The target is gamma-glutamylcyclotransferase from Pseudomonadota: MNSLFVYGTLAPGERNAHIMDGMTGTWQKASVRGKKFIKGWGRSKLAPGFFPDPNGDLVKGLIFRSNDLPAHWQRLDDFEGADYQRVEIEAILDTGELITTFIYRAVPRT

The starting nanobody, numbered sequentially along its chain: QVQLQESGGGLVQAGGSLRLSCTASGRTSGITQTGWFRQAPGKEREFVATVVQNGDITDYADSVKGRFTISRDNAKNTVYLQMNSLKPEDTAVYYCAAIRLLTSTSWEAEIYWGQGTQVTVSS

The predicted pose of the binder on its target:
Amino acid sequence: MNSLFVYGTLAPGERNAHIMDGMTGTWQKASVRGKKFIKGWGRSKLAPGFFPDPNGDLVKGLIFRSNDLPAHWQRLDDFEGADYQRVEIEAILDTGELITTFIYRAVPRT
Amino acid sequence: QVQLQESGGGLVQAGGSLRLSCTASGRTSGITQTGWFRQAPGKEREFVATVVQNGDITDYADSVKGRFTISRDNAKNTVYLQMNSLKPEDTAVYYCAAIRLLTSTSWEAEIYWGQGTQVTVSS
Repeated sequence: MNSLFVYGTLAPGERNAHIMDGMTGTWQKASVRGKKFIKGWGRSKLAPGFFPDPNGDLVKGLIFRSNDLPAHWQRLDDFEGADYQRVEIEAILDTGELITTFIYRAVPRT
Repeated sequence: QVQLQESGGGLVQAGGSLRLSCTASGRTSGITQTGWFRQAPGKEREFVATVVQNGDITDYADSVKGRFTISRDNAKNTVYLQMNSLKPEDTAVYYCAAIRLLTSTSWEAEIYWGQGTQVTVSS
């Protein structure tokens, strides 16, 4: 699949939006079910965290669709680092339609 | 209107252990994250550990990794900090803090602080 749900700093206008540069695509409003939290609380760099939960709250974000994504997944995975994992999730479009997309979920530390 | 009450502080010899507790009361719905901070005399308050509501995601300051464990009992609205292998440099007032996210659609948050509990580690 050639799409990514973005709920944090990669979104247009956010502090890391430039990481999405070099890809041609479209952005569409959507929601996913889960819990959000603040990574880096008490540290100098705050970031959004998301934990999938089918019984959780609706968390708003944007789906980026691009045929360029396959050439960039490794770079995006490297940017997100070991604290995040790219997984599949069901997103809910504003129309109510359900689609499967990638998301970077937070990874528990062990 | 959230009140946090710490307990479990005290005097312990180096190498010893203590367990701190932080019990939340009042309007506790919406709290997503709880953490421990500490402040030694003459120093700035520093982060110690945090746990997200369901207990699956934790983080620790490097100075306490492997020695301290944070955990949560949702039924009691209580977060624990198990402190093992204590050192004199762990001496501080330990503060519990909690985050409530204001909406499911934003990053706006309220932060609540406890009054603190003293931990003293003697050599």

All structures and binding outcomes here came from computed predictions, and none was measured.

## Round 1: T34→I

The first mutation replaced T34, in the binder's CDR1, with isoleucine. The starting design had no dependable placement on the target, so the threonine had no identifiable partners. Predicted binding was essentially unchanged. The variant could not be placed either, and the starting design remained the template, the best design so far on which each new mutation was made.

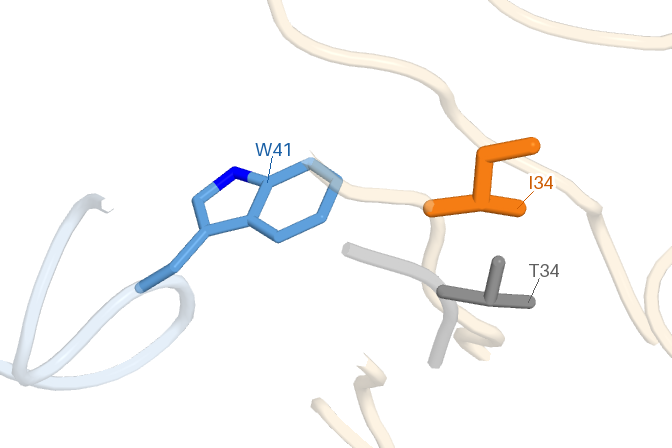
T34→I near target W41, with the old side chain in gray, the new one in orange and target residues in blue. Here and below, any dashes link polar atoms that lie close in one sampled model; only those that persist from model to model count as bonds in the text.

## Round 2: D56→T

In CDR2, the binder's D56, whose contacts were likewise unknown, became threonine, removing a negative charge. The variant scored below the template in the prediction and was dropped. With neither design convincingly docked, there were no contacts to explain the decline.

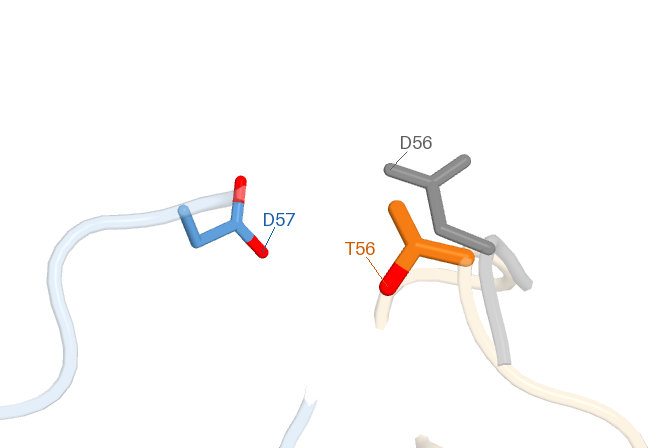
D56→T near target D57, with the old binder laid onto the new pose.

## Round 3: I57→Y

The next CDR2 residue, I57, also had no assignable contacts, and it was changed to tyrosine. Computed binding went up, and the variant became the template.

The nanobody now had a credible pose. Y57 lay against target F37, K39, F51 and R109 and hydrogen-bonded to R109. An aromatic ring probably suited this patch because it could meet both the phenylalanine rings and the long hydrocarbon stems of lysine and arginine, covering more surface than isoleucine could.

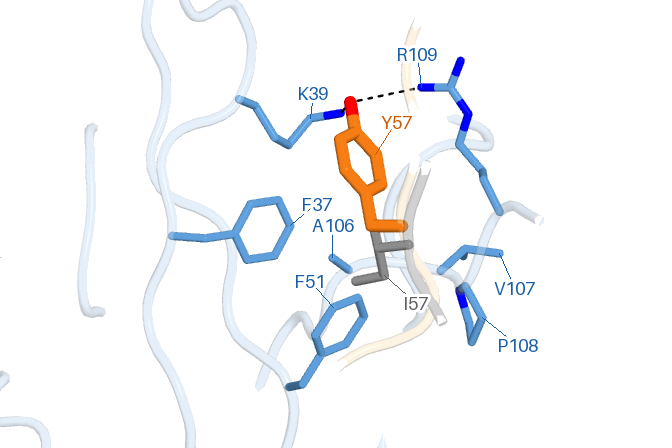
I57→Y with target F37, K39, F51 and R109.

## Round 4: Y57→E

Glutamate replaced the binder's Y57, the ring resting on target F37, K39, F51 and R109. This was predicted to diminish binding, and the tyrosine stayed. The model could no longer place the binder reliably. An acid might seem a natural partner for K39 and R109, but any attraction apparently failed to make up for the lost ring packing against the phenylalanines.

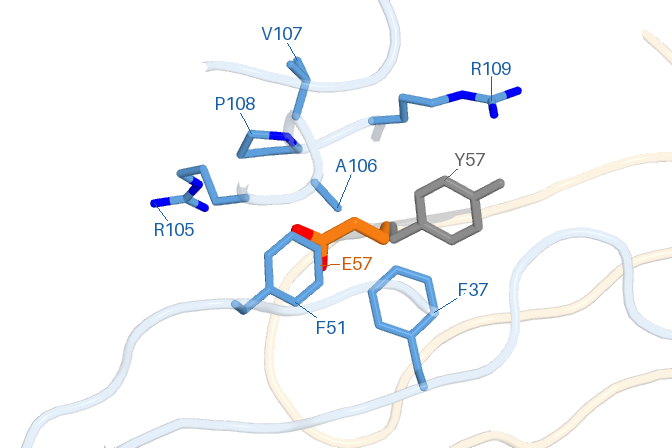
Y57→E, laid onto the earlier pose, with target F37, F51 and R109.

## Round 5: Y57→R and W107→F

Two binder mutations came together. Y57, on the same target patch, became arginine, while W107 in CDR3, which touched target K36, A47 and P48, became phenylalanine. The pair came out far behind in the prediction, with no trustworthy pose, and was discarded.

Arginine may have been repelled by target K39 and R109, and phenylalanine may have covered too little of the surface around P48. Neither was tried alone, so the loss could not be assigned to one of them.

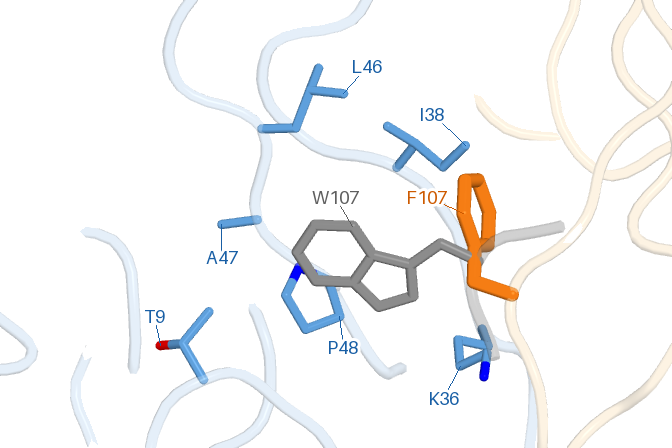
W107→F, laid onto the earlier pose, with target K36, A47 and P48.

## Round 6: G35→W

The binder's G35, in CDR1, only grazed target W41 before it was swapped for tryptophan. By the model, the variant was much less likely to bind, and its placement became uncertain. Having no side chain, glycine may have been leaving space for the target's ring, space that a second tryptophan would crowd. The template kept G35.

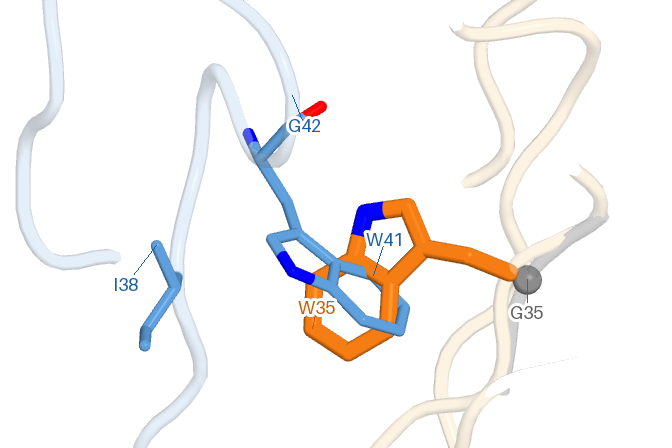
G35→W, laid onto the earlier pose, with target I38, W41 and G42.

## Round 7: I99→V

I99, in the binder's CDR3, sat against target I38 and W41. Valine kept its branched, hydrophobic character with one carbon fewer. Computed binding went down, no reliable pose remained, and the mutation was set aside. The shorter side chain perhaps left a gap in a closely fitted hydrophobic contact.

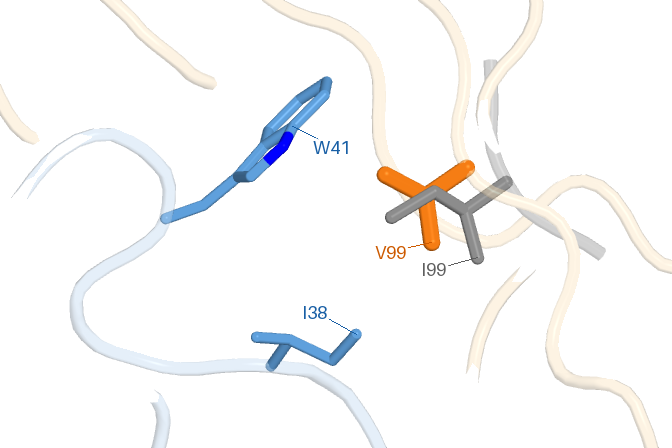
I99→V with target I38 and W41.

## Round 8: A97→W

At the base of CDR3, the binder's A97 touched target W41 and was enlarged to tryptophan. The variant scored below the template on predicted binding and was not kept. It lacked a well-defined pose, plausibly because the alanine's methyl group already filled the room available beside W41.

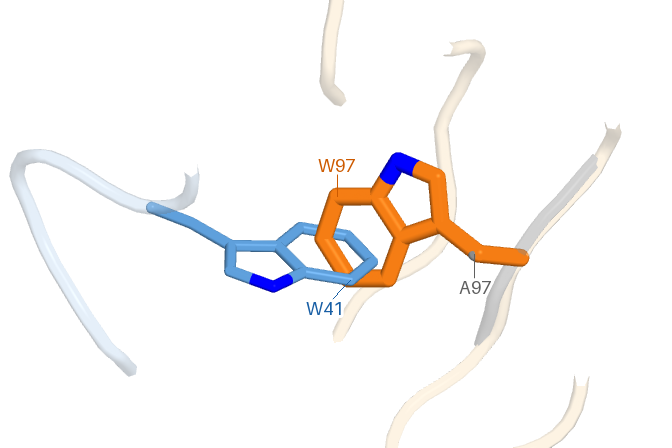
A97→W, laid onto the earlier pose, with target W41.

## Round 9: T34→W

The binder's T34, which in the docked template just brushed target W41, was changed to tryptophan. It came out behind in the prediction and could not be docked with confidence, so threonine remained. The much larger ring may have disturbed the neighboring residues that held W41. The more modest isoleucine had made no difference in round 1, although that test used a template with no settled pose.

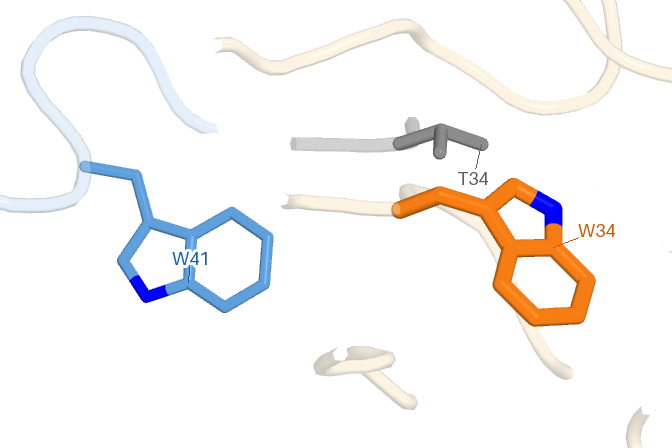
T34→W with target W41.

## Round 10: A97→K

Lysine was substituted for the binder's A97, the small contact with target W41. Computed binding fell sharply, the pose became unreliable, and the variant was dropped. Lysine can pair favorably with an aromatic face, but here it probably pushed both length and charge into a tight, nonpolar space. Together with round 8, this suggested that position 97 needed to stay small.

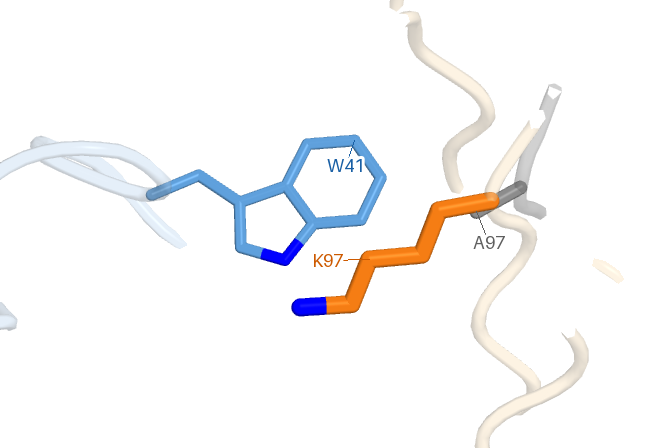
A97→K with target W41.

## Round 11: G35→S

The binder's G35, at the edge of contact with target W41, was given the small polar side chain of serine. The change was predicted to diminish binding, and glycine was retained.

S35 found no consistent partner, and the surrounding contacts shifted. Binder Q33 lost target W41, and the binder's framework residues F37 and F47 lost target G42. In exchange, binder F47 reached W41, and Y57 reached target A106 and P108. Even a small side chain seemed enough to alter how W41 and G42 were seated, consistent with the crowding inferred in round 6.

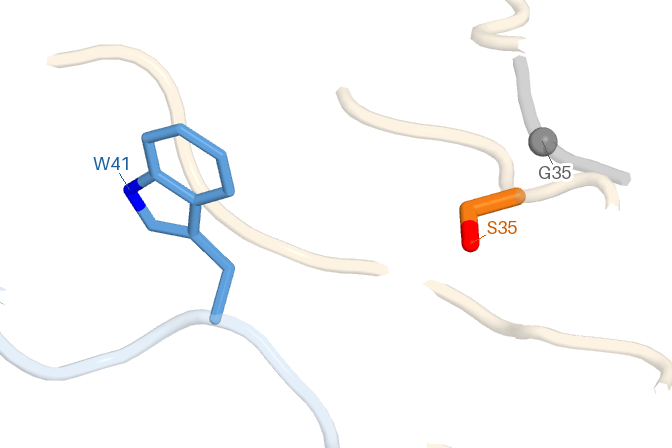
G35→S with target W41.

## Round 12: I99→F

Phenylalanine took the place of the binder's I99, next to target I38 and W41. The variant scored far below the template in the prediction, had no dependable pose and was discarded. Since both a smaller and a larger hydrophobic residue had fared worse, the site appeared to select for isoleucine's size and shape as well as its nonpolar character.

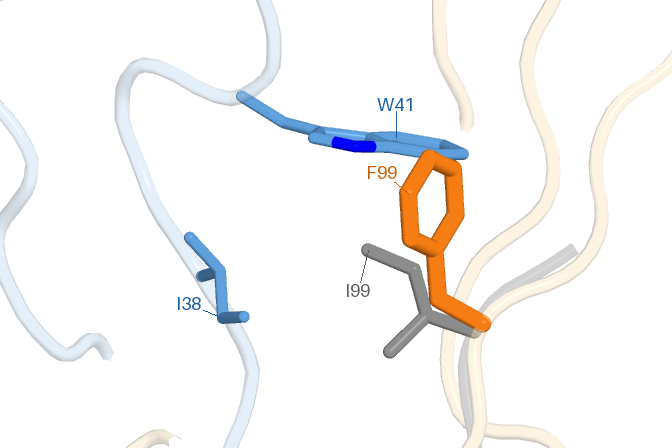
I99→F, laid onto the earlier pose, with target I38 and W41.

## Round 13: Y57→W

The binder's Y57, which packed against target F37, K39, F51 and R109 and hydrogen-bonded to R109, became tryptophan. This was predicted to boost binding, and W57 was carried forward.

The new ring touched the same residues without the hydrogen bond, and a backbone hydrogen bond between binder S106 and target K36 also disappeared. The gain therefore probably came from broader aromatic coverage. That reading fitted the whole series at position 57, in which tyrosine had outdone isoleucine and neither charged variant had held a pose.

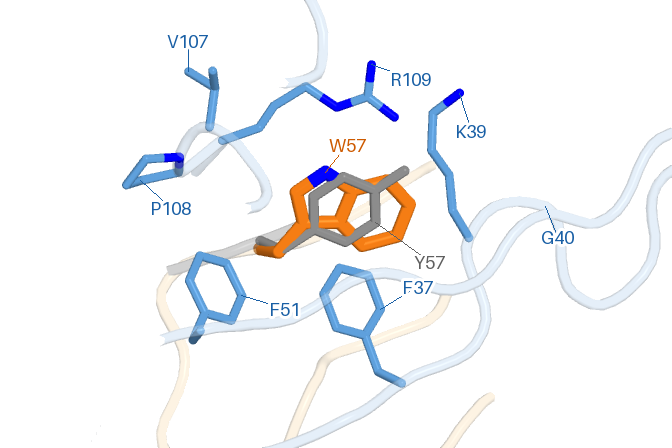
Y57→W with target F37, K39, F51 and R109.

## Round 14: D59→F

In CDR2, the binder's D59 formed salt bridges with target R43 and R109. It was mutated to phenylalanine. By the model, binding became far less likely, and the variant, which had no convincing placement, was not adopted. Although a ring can stack on arginine, it cannot balance its charge. The carboxylate had probably been an important anchor between these positive side chains.

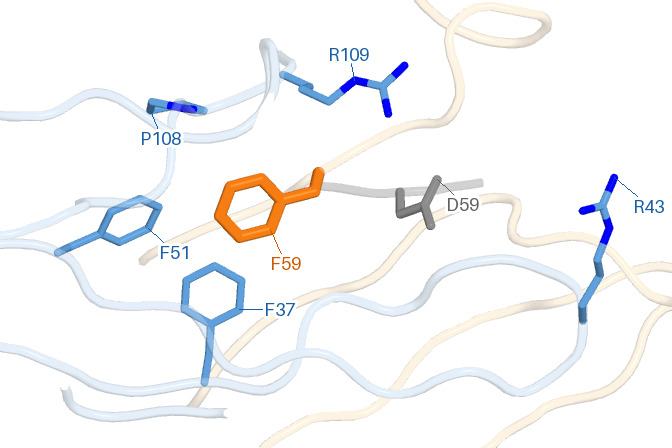
D59→F with target R43 and R109.

## Round 15: Q33→N and G55→V

The binder's Q33, in CDR1, hydrogen-bonded to the backbone of target I38 and leaned on W41. It was shortened to asparagine, while G55 in CDR2, which scarcely reached target F51, became valine. The pair came out ahead in the prediction, and both entered the template.

N33 kept the hydrogen bond and the W41 contact and also packed against I38, while V55 met target K35 and F51. Elsewhere, binder T32 gained target F37 and S106 recovered its bond to K36, though binder K65 came near the like-charged R109. Binder F47 lost target R43, L101 lost target F37, and T58 lost its backbone bond to R109. A snugger amide and added hydrophobic packing were both plausible benefits, but their contributions could not be separated.

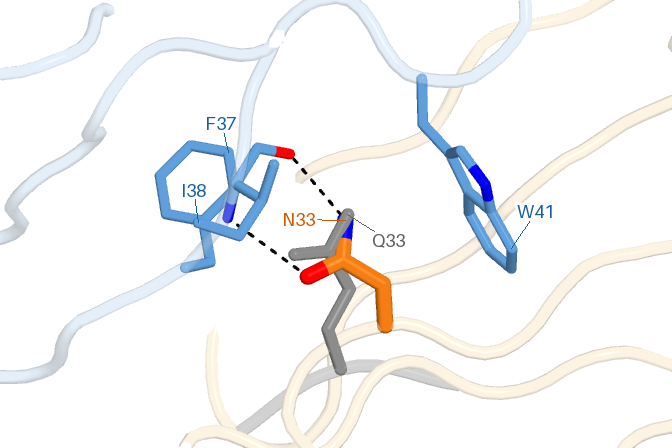
Q33→N with target F37, I38 and W41.

## Round 16: T105→D

T105, in the binder's CDR3, rested against target K60 and was replaced by aspartate. Computed binding went up, making this variant the template. D105 preserved the packing and added a salt bridge to K60, the likely source of the gain. Unlike the glutamate of round 4, this acid supplied a complementary charge without sacrificing an aromatic contact.

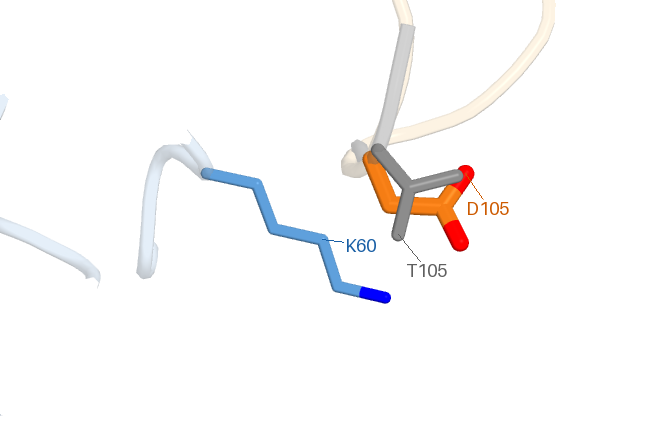
T105→D with target K60.

## Round 17: V52→R

The binder's V52, a CDR2 residue in contact with target F37, was changed to arginine. Predicted binding dropped steeply, the model found no secure pose, and valine stayed. A long, charged side chain was probably a poor substitute for a compact hydrophobic one against this ring, especially on a target strand that also carried K35, K36 and K39.

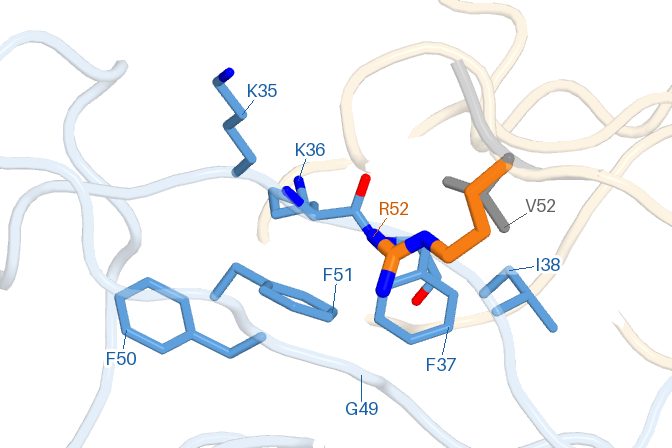
V52→R, laid onto the earlier pose, with target K35, K36, F37 and F51.

## Round 18: N33→H and V52→Q

The binder's N33, which bonded to the backbone of target I38 and touched I38 and W41, became histidine. Alongside it, V52, on target F37, became glutamine. The variant scored far below the template on predicted binding, lost its defined pose and was set aside. Histidine may have been too bulky to keep the backbone bond, and glutamine, like arginine, may have been too long and polar for F37. Either or both could have been responsible.

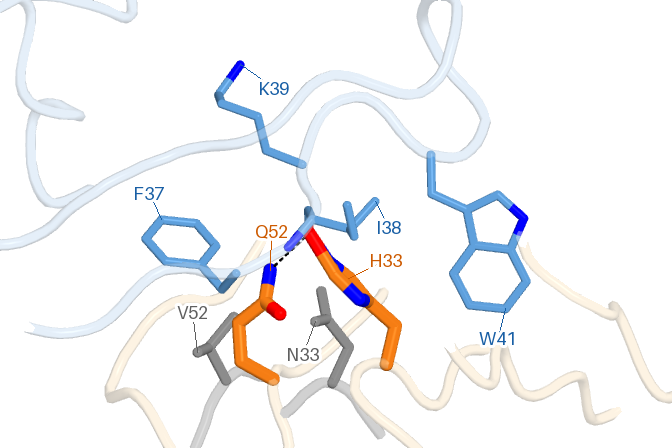
N33→H and V52→Q with target F37, I38, K39 and W41.

## What the target wants

The best design overall came from round 16 and differed from the start by Q33→N, G55→V, I57→W and T105→D. It had a confident modelled interface and far better predicted binding than the starting nanobody.

Its sequence: QVQLQESGGGLVQAGGSLRLSCTASGRTSGITNTGWFRQAPGKEREFVATVVQNVDWTDYADSVKGRFTISRDNAKNTVYLQMNSLKPEDTAVYYCAAIRLLTSDSWEAEIYWGQGTQVTVSS

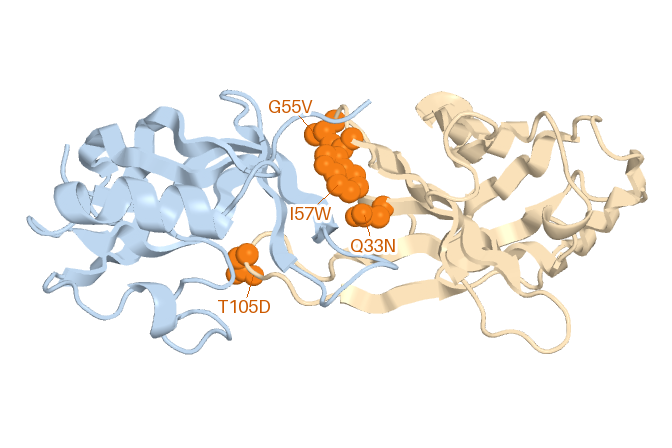
The whole final complex, with the target in pale blue, the binder in pale orange and the side chains that differ from the start as orange spheres.

On the target's F37, F51 and R109 patch, the predictions favored a large aromatic at binder position 57, with tryptophan the best tried. Compact hydrophobic residues flanked it, V52 on target F37 and V55 on K35 and F51. Around target I38 and W41, they favored a close fit: isoleucine at 99, alanine at 97 and glycine at 35. Asparagine at 33 bonded to the I38 backbone, though its benefit was seen only together with V55.

The predictions also favored acids facing the target's positive charges, with binder D59 bridging R43 and R109 and D105 pairing with K60. Other contacts in the final model were not tested on their own. Binder W107 lay against target Y7, K36 and P48, and the framework's F37 and F47 covered the target's W41 to R43 stretch. Backbone hydrogen bonds tied binder residues 56 to 58 to R109, and 103, 104 and 106 to K36.

The changes to avoid, by these predictions, were added bulk near target W41, resizing binder I99, putting charged or long polar side chains at binder 52 or 57, and giving up the acid at 59.